Recognition of a YCII-related domain-containing protein by a nanobody

The target was a YCII-related domain-containing protein from Actinomycetes.

Target sequence: MSIYAVTYLYADDTALKDRHRPEHREFLGALHAEGTLLASGPYTDEDGGALLILQGEGTAAEVLSVLDPDPFRREGVVLERSIRPWNVVIGGFGTA

Starting nanobody, numbered sequentially rather than by an antibody scheme: EVQLVESGGGLVQAGGSLRLSCVASGITDRSYLMAWYRQPPGNERDWVATIVRDRPFYADSVKGRFTVSRDNAKNTLYLQMNSLEPEDTATYYCWDAKRHIWGQGTLVTVSS

Structure prediction before any mutation:
């Protein structure tokens, strides 16, 4: 089980984002409840994007593919996404 | 080892219905996240539906017509396809997110 940092870059289209946000949050909430998504949230600066912390088995590409059904990706709210493996050295998600 | 075997594909007239099944064999522990994808002839594989535990999610092109469900006792994922259109013609694949494996696919052909 490895941890990955996924970055979304959002389109500059507030109406599109608002229209799809409820189903997007429902989808990510389901992934969080079953344990694949450890955390997510938008960046608070001006660039328009989000960070998602995932855990999973397999390659980075395989882990990223779990997000393919995200309404934000399917409806064009997400222009680009990237994934990087991430080693938690200090702190953690879900560990004592 | 776990294998996915799809079934239920075939030829159907537009407006018709089909129910696809995906049976997982080699049962050890359940994948909570499973999906259906489809590949139209000569095209890329497209996402159709995902189920996370019992919460379904659908591509816009199939909402209201397709229903994904699962029977955990039988380790089977279903796709009920209603009001089929020629554009639904494709090979349909089952996907297990936990194991990152695909089934062999089952062909659905919708004729006008």
């Amino acid at each position: 089980m490895s941890i990955y940092a996924v970055t979304y870059l959002y389109a500059d289209d507030t109406a599109l984002k608002d229209r799809h946000r409820p189903e997007h949050r429902e989808f990510l909430g389901a992934l969080h409840a079953e344990g694949t998504l450890l955390a997510s949230g938008p960046y608070t600066d001006e660039d328009g994007g989000a960070l998602l912390i995932l855990q999973g088995e397999g390659t980075a590409a395989e882990v990223l593919s779990v997000l393919d059904p995200d309404p934000f990706r399917r409806e064009g709210v997400v222009l680009e996404r990237s994934i990087r493996p991430w080693n938690v050295v200090i702190g953690g998600f879900g560990t004592a | 080892e776990v294998q996915l075997v799809e079934s239920g594909g075939g030829l159907v007239q537009a407006g018709g219905s089909l129910r696809l099944s995906c049976v997982a064999s080699g049962i050890t522990d359940r994948s909570y996240l499973m999906a259906w994808y489809r590949q139209p002839p000569g095209n890329e594989r497209d996402w159709v539906a995902t189920i996370v535990r019992d919460r379904p999610f659908y591509a816009d092109s199939v909402k209201g017509r397709f229903t994904v469900s699962r029977d955990n006792a039988k380790n089977t994922l279903y796709l009920q396809m209603n009001s089929l259109e020629p554009e639904d013609t494709a090979t349909y694949y089952c996907w297990d997110a936990k194991r990152h494996i695909w089934g062999q696919g089952t062909l659905v052909t919708v004729s006008s």

All complexes were computer models, and all binding outcomes were predictions drawn from them rather than measurements.

The first trial made the change Y32->S in the binder's CDR1, and the predicted hold on the target was tighter. Tyrosine had rested against target E34, whereas serine formed a hydrogen bond to it. Binder K98 gained a salt bridge to the same glutamate, and contact with target V66 passed from binder W95 to L33. The smaller side chain may have let polar partners gather around the carboxylate. This variant became the template, the best design so far and the basis for further changes.

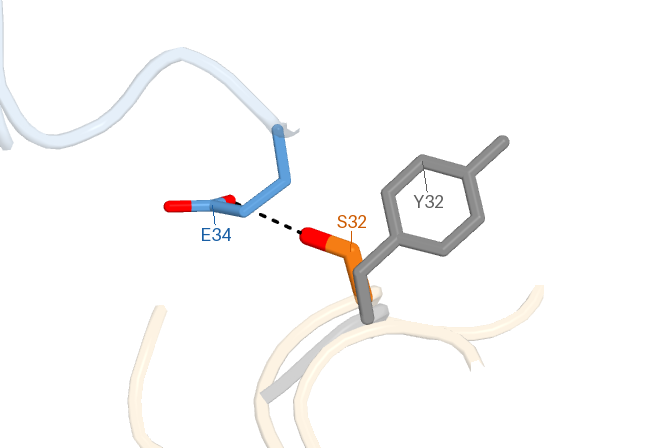
Y32->S beside target E34, with the old side chain in gray, the new one in orange and the target in blue. Dashes in these pictures mark polar contacts in a single prediction; the text goes by what most predictions agree on, which may be fewer bonds.

As a result of R53->K, Y58->E and H100->R together, much predicted affinity was lost. In CDR2, R53 had touched target E34 and hydrogen-bonded to the backbone of A33, but lysine found no lasting partner. Binder E58 made a backbone hydrogen bond with target R74. In CDR3, position 100 left target E57 and E62 for E34, T36 and Q55, and the binder shifted on the target. No single change could be blamed, and none was kept.

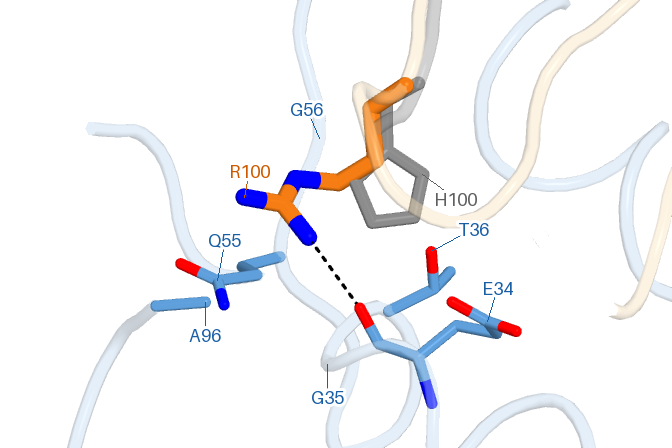
H100->R near target E34, T36 and Q55, with the old binder overlaid on the new pose.

In the F57->L variant, modelled recognition of the target was far poorer than in the template. The phenylalanine, in CDR2, had lain across E26, F27 and A30 of a target helix. Leucine reached only E26, and the binder moved, losing contacts made by its residues 33, 52 and 53. Hydrophobic character alone apparently could not replace a broad, flat ring, and F57 was retained.

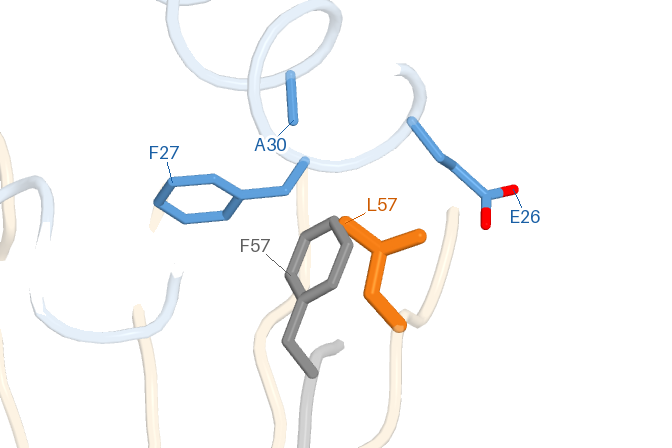
F57->L with target E26, F27 and A30.

The computed binding call for T50->D, R53->N and A97->E was a large loss. Binder T50 and A97 had only grazed target P69 and V66, respectively, while R53 had engaged target A33 and E34. The variant could not be placed reliably on the target, so there were no new contacts to interpret. Putting carboxylates near nonpolar residues on an already acidic surface was plausibly costly, although the changes were not separated. The template stood.

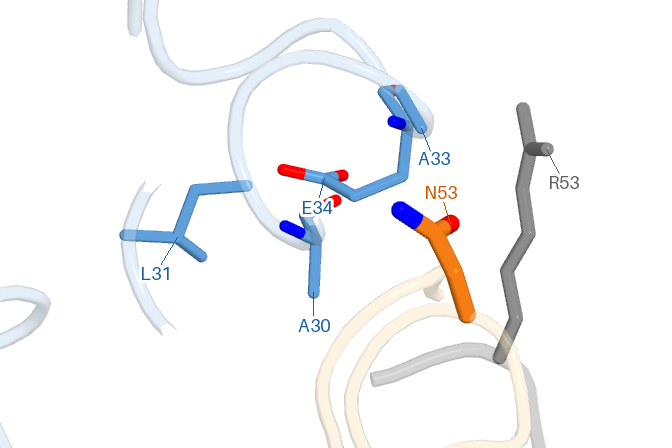
R53->N near target A33 and E34, with the variant overlaid on the earlier design's pose.

With L33->Y in CDR1, the models indicated that binding would probably be improved. Tyrosine preserved the leucine's contacts with target L31 and V66 and added a hydrogen bond to the V66 backbone. Nearby, binder W95 traded target S65 for V66. Tyrosine seemed to suit this site because its ring could cover nonpolar side chains while its hydroxyl could reach the main chain. Y33 entered the template.

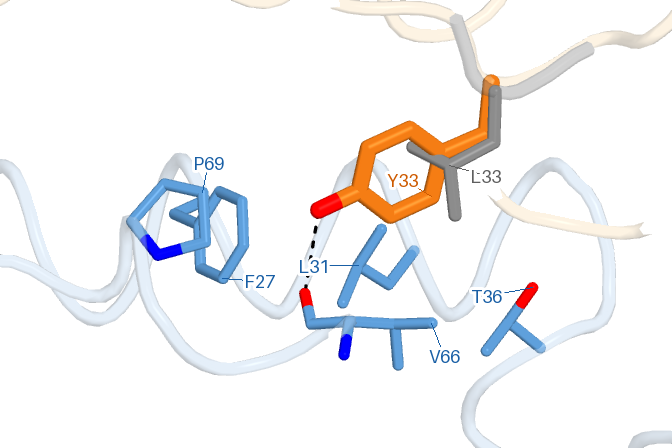
L33->Y among target F27, L31, T36, V66 and P69.

The next trial combined S32->Y, W95->T and K98->N, and the predicted hold was much looser. Restoring tyrosine at position 32 removed a hydrogen bond to target E34, and asparagine at 98 offered that glutamate a neutral hydrogen bond in place of a salt bridge. Threonine at 95, in CDR3, lost the tryptophan's contact with target V66. The first trial had already favored serine at 32, but the share of each change here was unresolved. All were discarded.

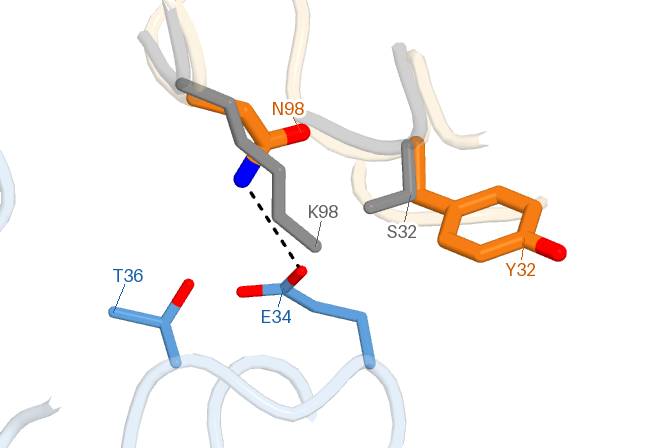
K98->N and S32->Y with target E34 and T36.

As a result of V52->I in CDR2, predicted affinity was gained. Valine had touched target A30, L31 and E34; isoleucine kept these neighbors and extended to F27. Binder R55 also came against target A30. The extra carbon probably filled space along the nonpolar face of the helix while preserving the branched shape of valine. I52 was carried forward.

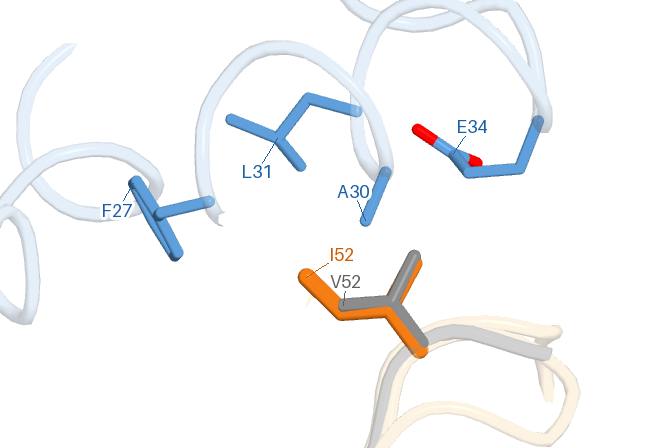
V52->I with target F27, A30, L31 and E34.

In the R55->L variant, computed recognition was poorer than in the template. This CDR2 arginine had leaned on target A30, while leucine merely brushed E26 and A30. A long, positive side chain may have been better suited to the vicinity of target E26, with which R55 had formed a salt bridge in the starting model. The arginine stayed.

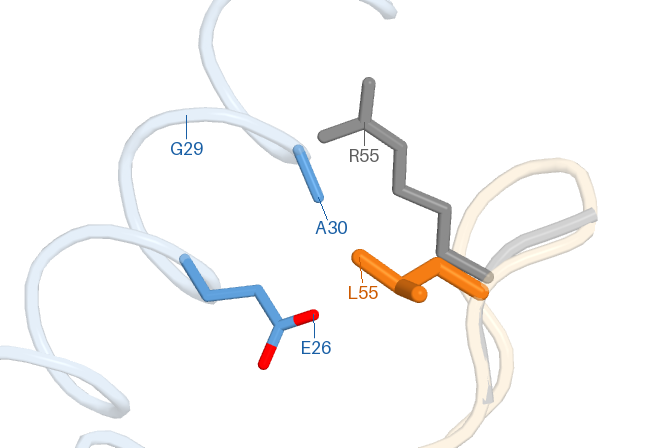
R55->L with target E26, G29 and A30.

For I52->E, the binding prediction was a large loss. Isoleucine had fitted against target F27, A30, L31 and E34, and with glutamate no dependable arrangement of the complex emerged. A carboxylate there would presumably have had to shed water against nonpolar groups while facing the like charge of target E34. The template kept I52.

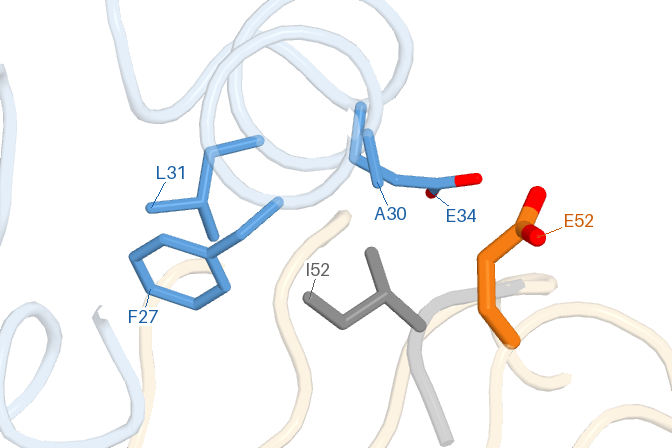
I52->E with target F27, A30, L31 and E34.

With K98->Y in CDR3, binding was expected to be essentially untouched. The lysine's salt bridge to target E34 gave way to a hydrogen bond and close contact from tyrosine, while binder S32 lost its own hydrogen bond to E34. The new interactions appeared to offset the old, suggesting that a positive charge was not essential here. With no clear advantage to tyrosine, K98 remained.

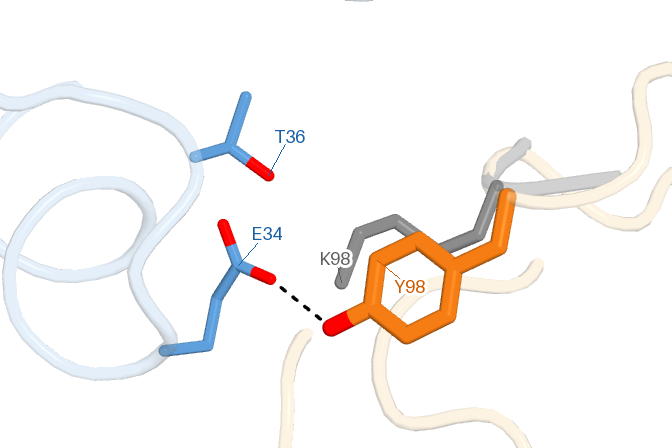
K98->Y with target E34 and T36.

The following change was F57->N, and the modelled hold on the target was far looser. Asparagine gave up the ring's contacts with target E26, F27 and A30 and only skimmed R74. The binder repositioned: its Y33 left target V66 for F27 and A30, and its I52 lost target L31. Taken with the leucine result, this suggested that an aromatic ring at 57 helped set the placement of the whole nanobody. The change was dropped.

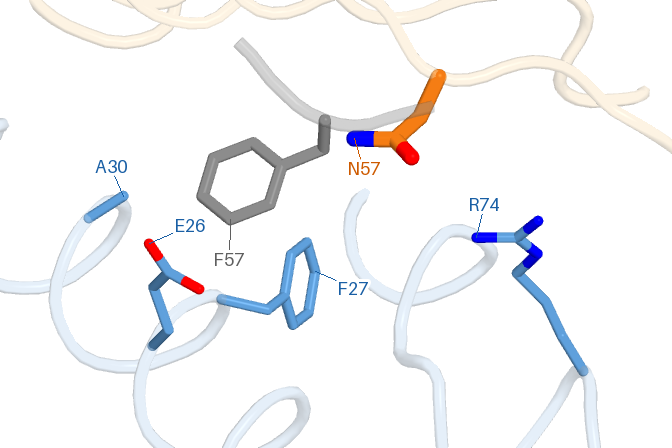
F57->N with target E26, F27, A30 and R74.

As a result of R53->K alone, predicted affinity was neither appreciably gained nor lost. Lysine, also long and positive, reproduced the arginine's hydrogen bond to the backbone of target A33 and its contact with E34. The large loss in the second trial therefore probably arose from the other changes or from the combination. The template was left as it was.

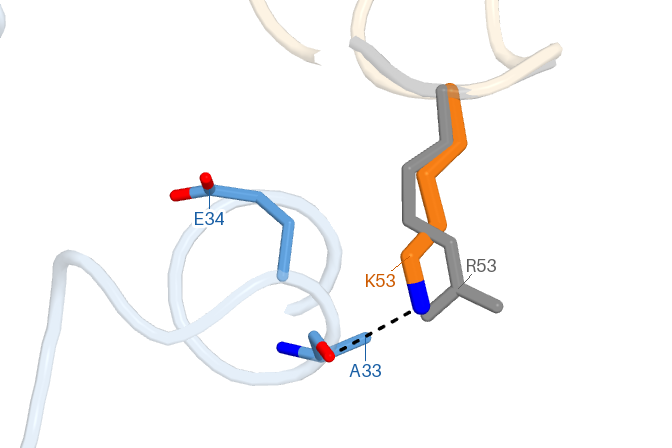
R53->K with target A33 and E34.

In the variant carrying R53->L, F57->Y and H100->S, predicted recognition was improved over the template. Leucine stayed against target E34 but gave up the hydrogen bond to A33. Tyrosine kept a ring on target F27, exchanged A30 for P69 and hydrogen-bonded to E26. Histidine had bonded to the backbone of target E57 and touched E62, whereas serine touched E57 and bonded to E62.

The binder's framework also took part. Its Y37 gained hydrogen bonds to target D68 and the S65 backbone, and its W47 met D68, although binder R55 left target A30 and binder K63 lost a salt bridge to target E23. Hydroxyl groups facing carboxylates offered a reasonable explanation, but no one change could be credited. All three joined the template.

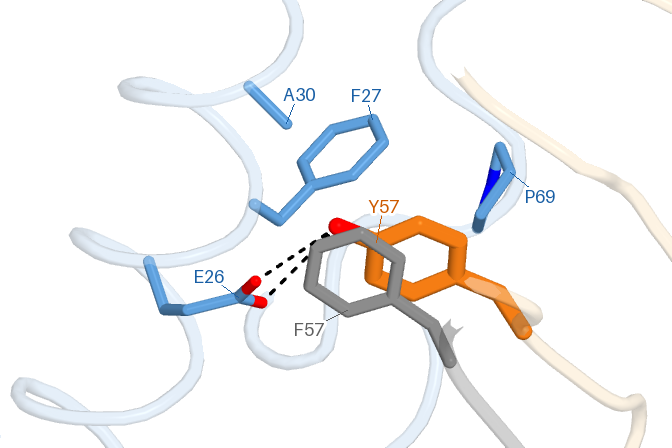
F57->Y with target E26, F27, A30 and P69.

The computed call for W95->E was a loss of binding. The indole had spanned E62, S65 and V66 on a second target helix, whereas glutamate scarcely reached S65. Binder W102 also lost its hydrogen bond to target E62. The loss of a broad contact surface, perhaps compounded by repulsion from E62, was the likely cause, and W95 was kept.

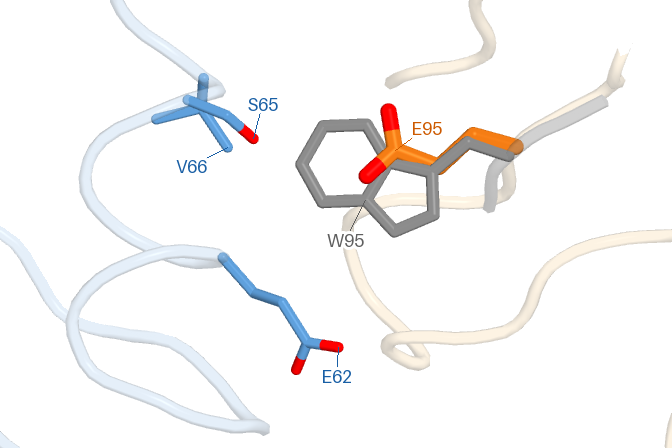
W95->E with target E62, S65 and V66.

With Y57->V, W95->Q and A97->V, the models indicated that binding would be severely compromised. Neither V57 nor Q95 held a persistent contact where the aromatic rings had covered two target helices. The binder slid, and its Y37 and W47 lost their recently acquired contacts. A contact from binder V97 to target V66 and the return of the salt bridge from binder K63 to target E23 did not compensate. The result agreed with earlier single changes at 57 and 95, and the variant was set aside.

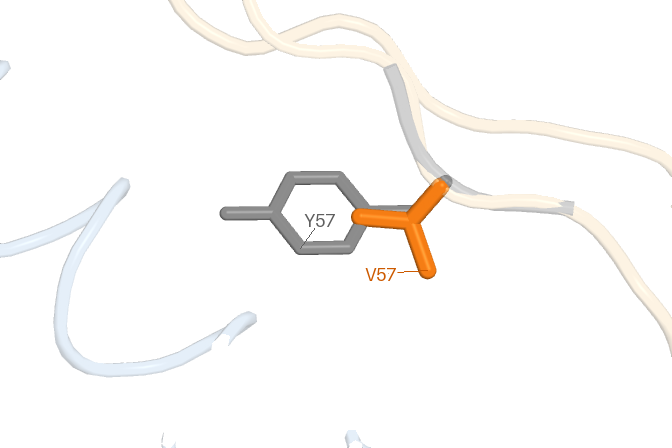
Y57->V, with the old binder overlaid on the new pose.

Another trial made the change S100->A, and the predicted hold was about as tight as before. Alanine remained against target E57 but could not hydrogen-bond to E62. That bond thus seemed to contribute little, perhaps because water could satisfy the glutamate about as well. Serine stayed in the template.

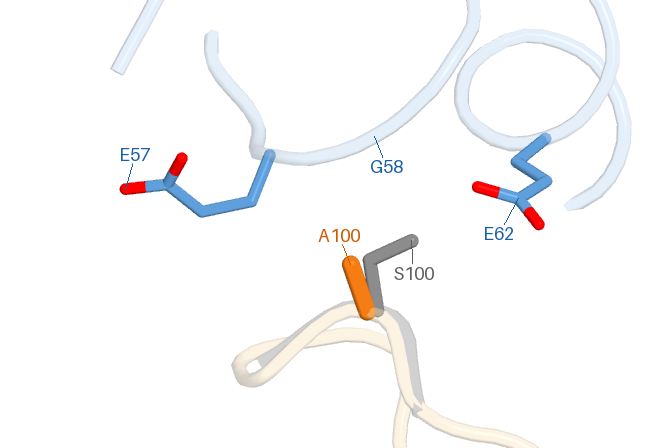
S100->A with target E57, G58 and E62.

As a result of S100->R, computed affinity was lost. Arginine lay along the target loop at E57 and G58, without a salt bridge to either neighboring glutamate. The hydrogen bonds to target E62 from binder positions 100 and 102 disappeared, and binder S32 fitted less closely against target E34. Since alanine had been tolerated, bulk was a likelier cause than the missing hydroxyl. The change was not adopted.

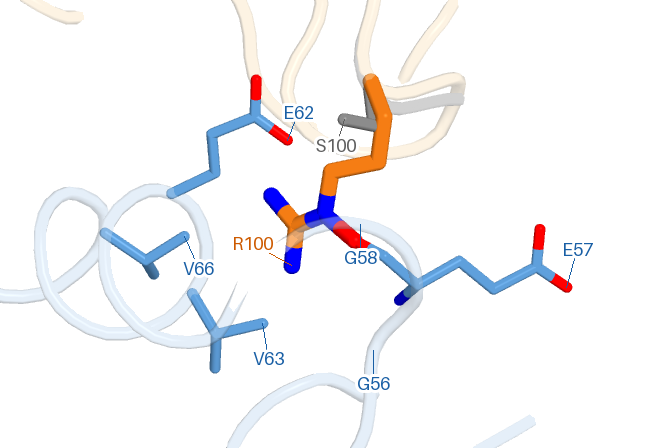
S100->R among target E57, G58, E62 and V66.

The best design overall carried Y32->S, L33->Y, V52->I, R53->L, F57->Y and H100->S. It was predicted to bind far better than the starting nanobody, and its interface was modelled with confidence.

Final sequence: EVQLVESGGGLVQAGGSLRLSCVASGITDRSSYMAWYRQPPGNERDWVATIILDRPYYADSVKGRFTVSRDNAKNTLYLQMNSLEPEDTATYYCWDAKRSIWGQGTLVTVSS

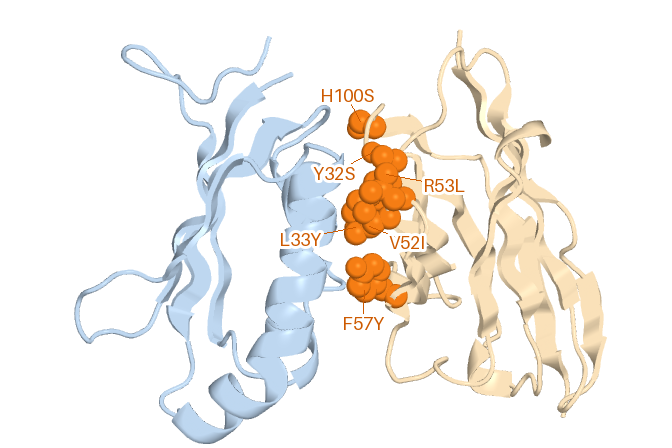
The final complex, with the target in pale blue, the binder in pale orange and the side chains that differ from the start as orange spheres.

Taken together, the predictions favored a binder that covered the nonpolar faces of two target helices and met the surrounding acidic residues with hydrogen bond donors. Binder position 57 called for an aromatic ring against target F27, and position 52 did best with isoleucine against target F27, A30 and L31. Tyrosine at 33 bridged target L31 and V66, while tryptophan at 95 covered target E62, S65 and V66. The binder's framework residues Y37, W47 and W102 extended this surface, although they were never varied.

Around that core, the predictions favored serine at binder position 32 for target E34, arginine at 55 near target E26, and a small residue at 100. There was more latitude at 98, where lysine and tyrosine were comparable, and at 53, which accepted arginine, lysine or, alongside other changes, leucine. The changes to avoid were replacing the rings at 57 or 95 with smaller side chains, putting a carboxylate at 52 or 95, and putting arginine at 100, where even acidic neighbors did not make a positive charge an advantage.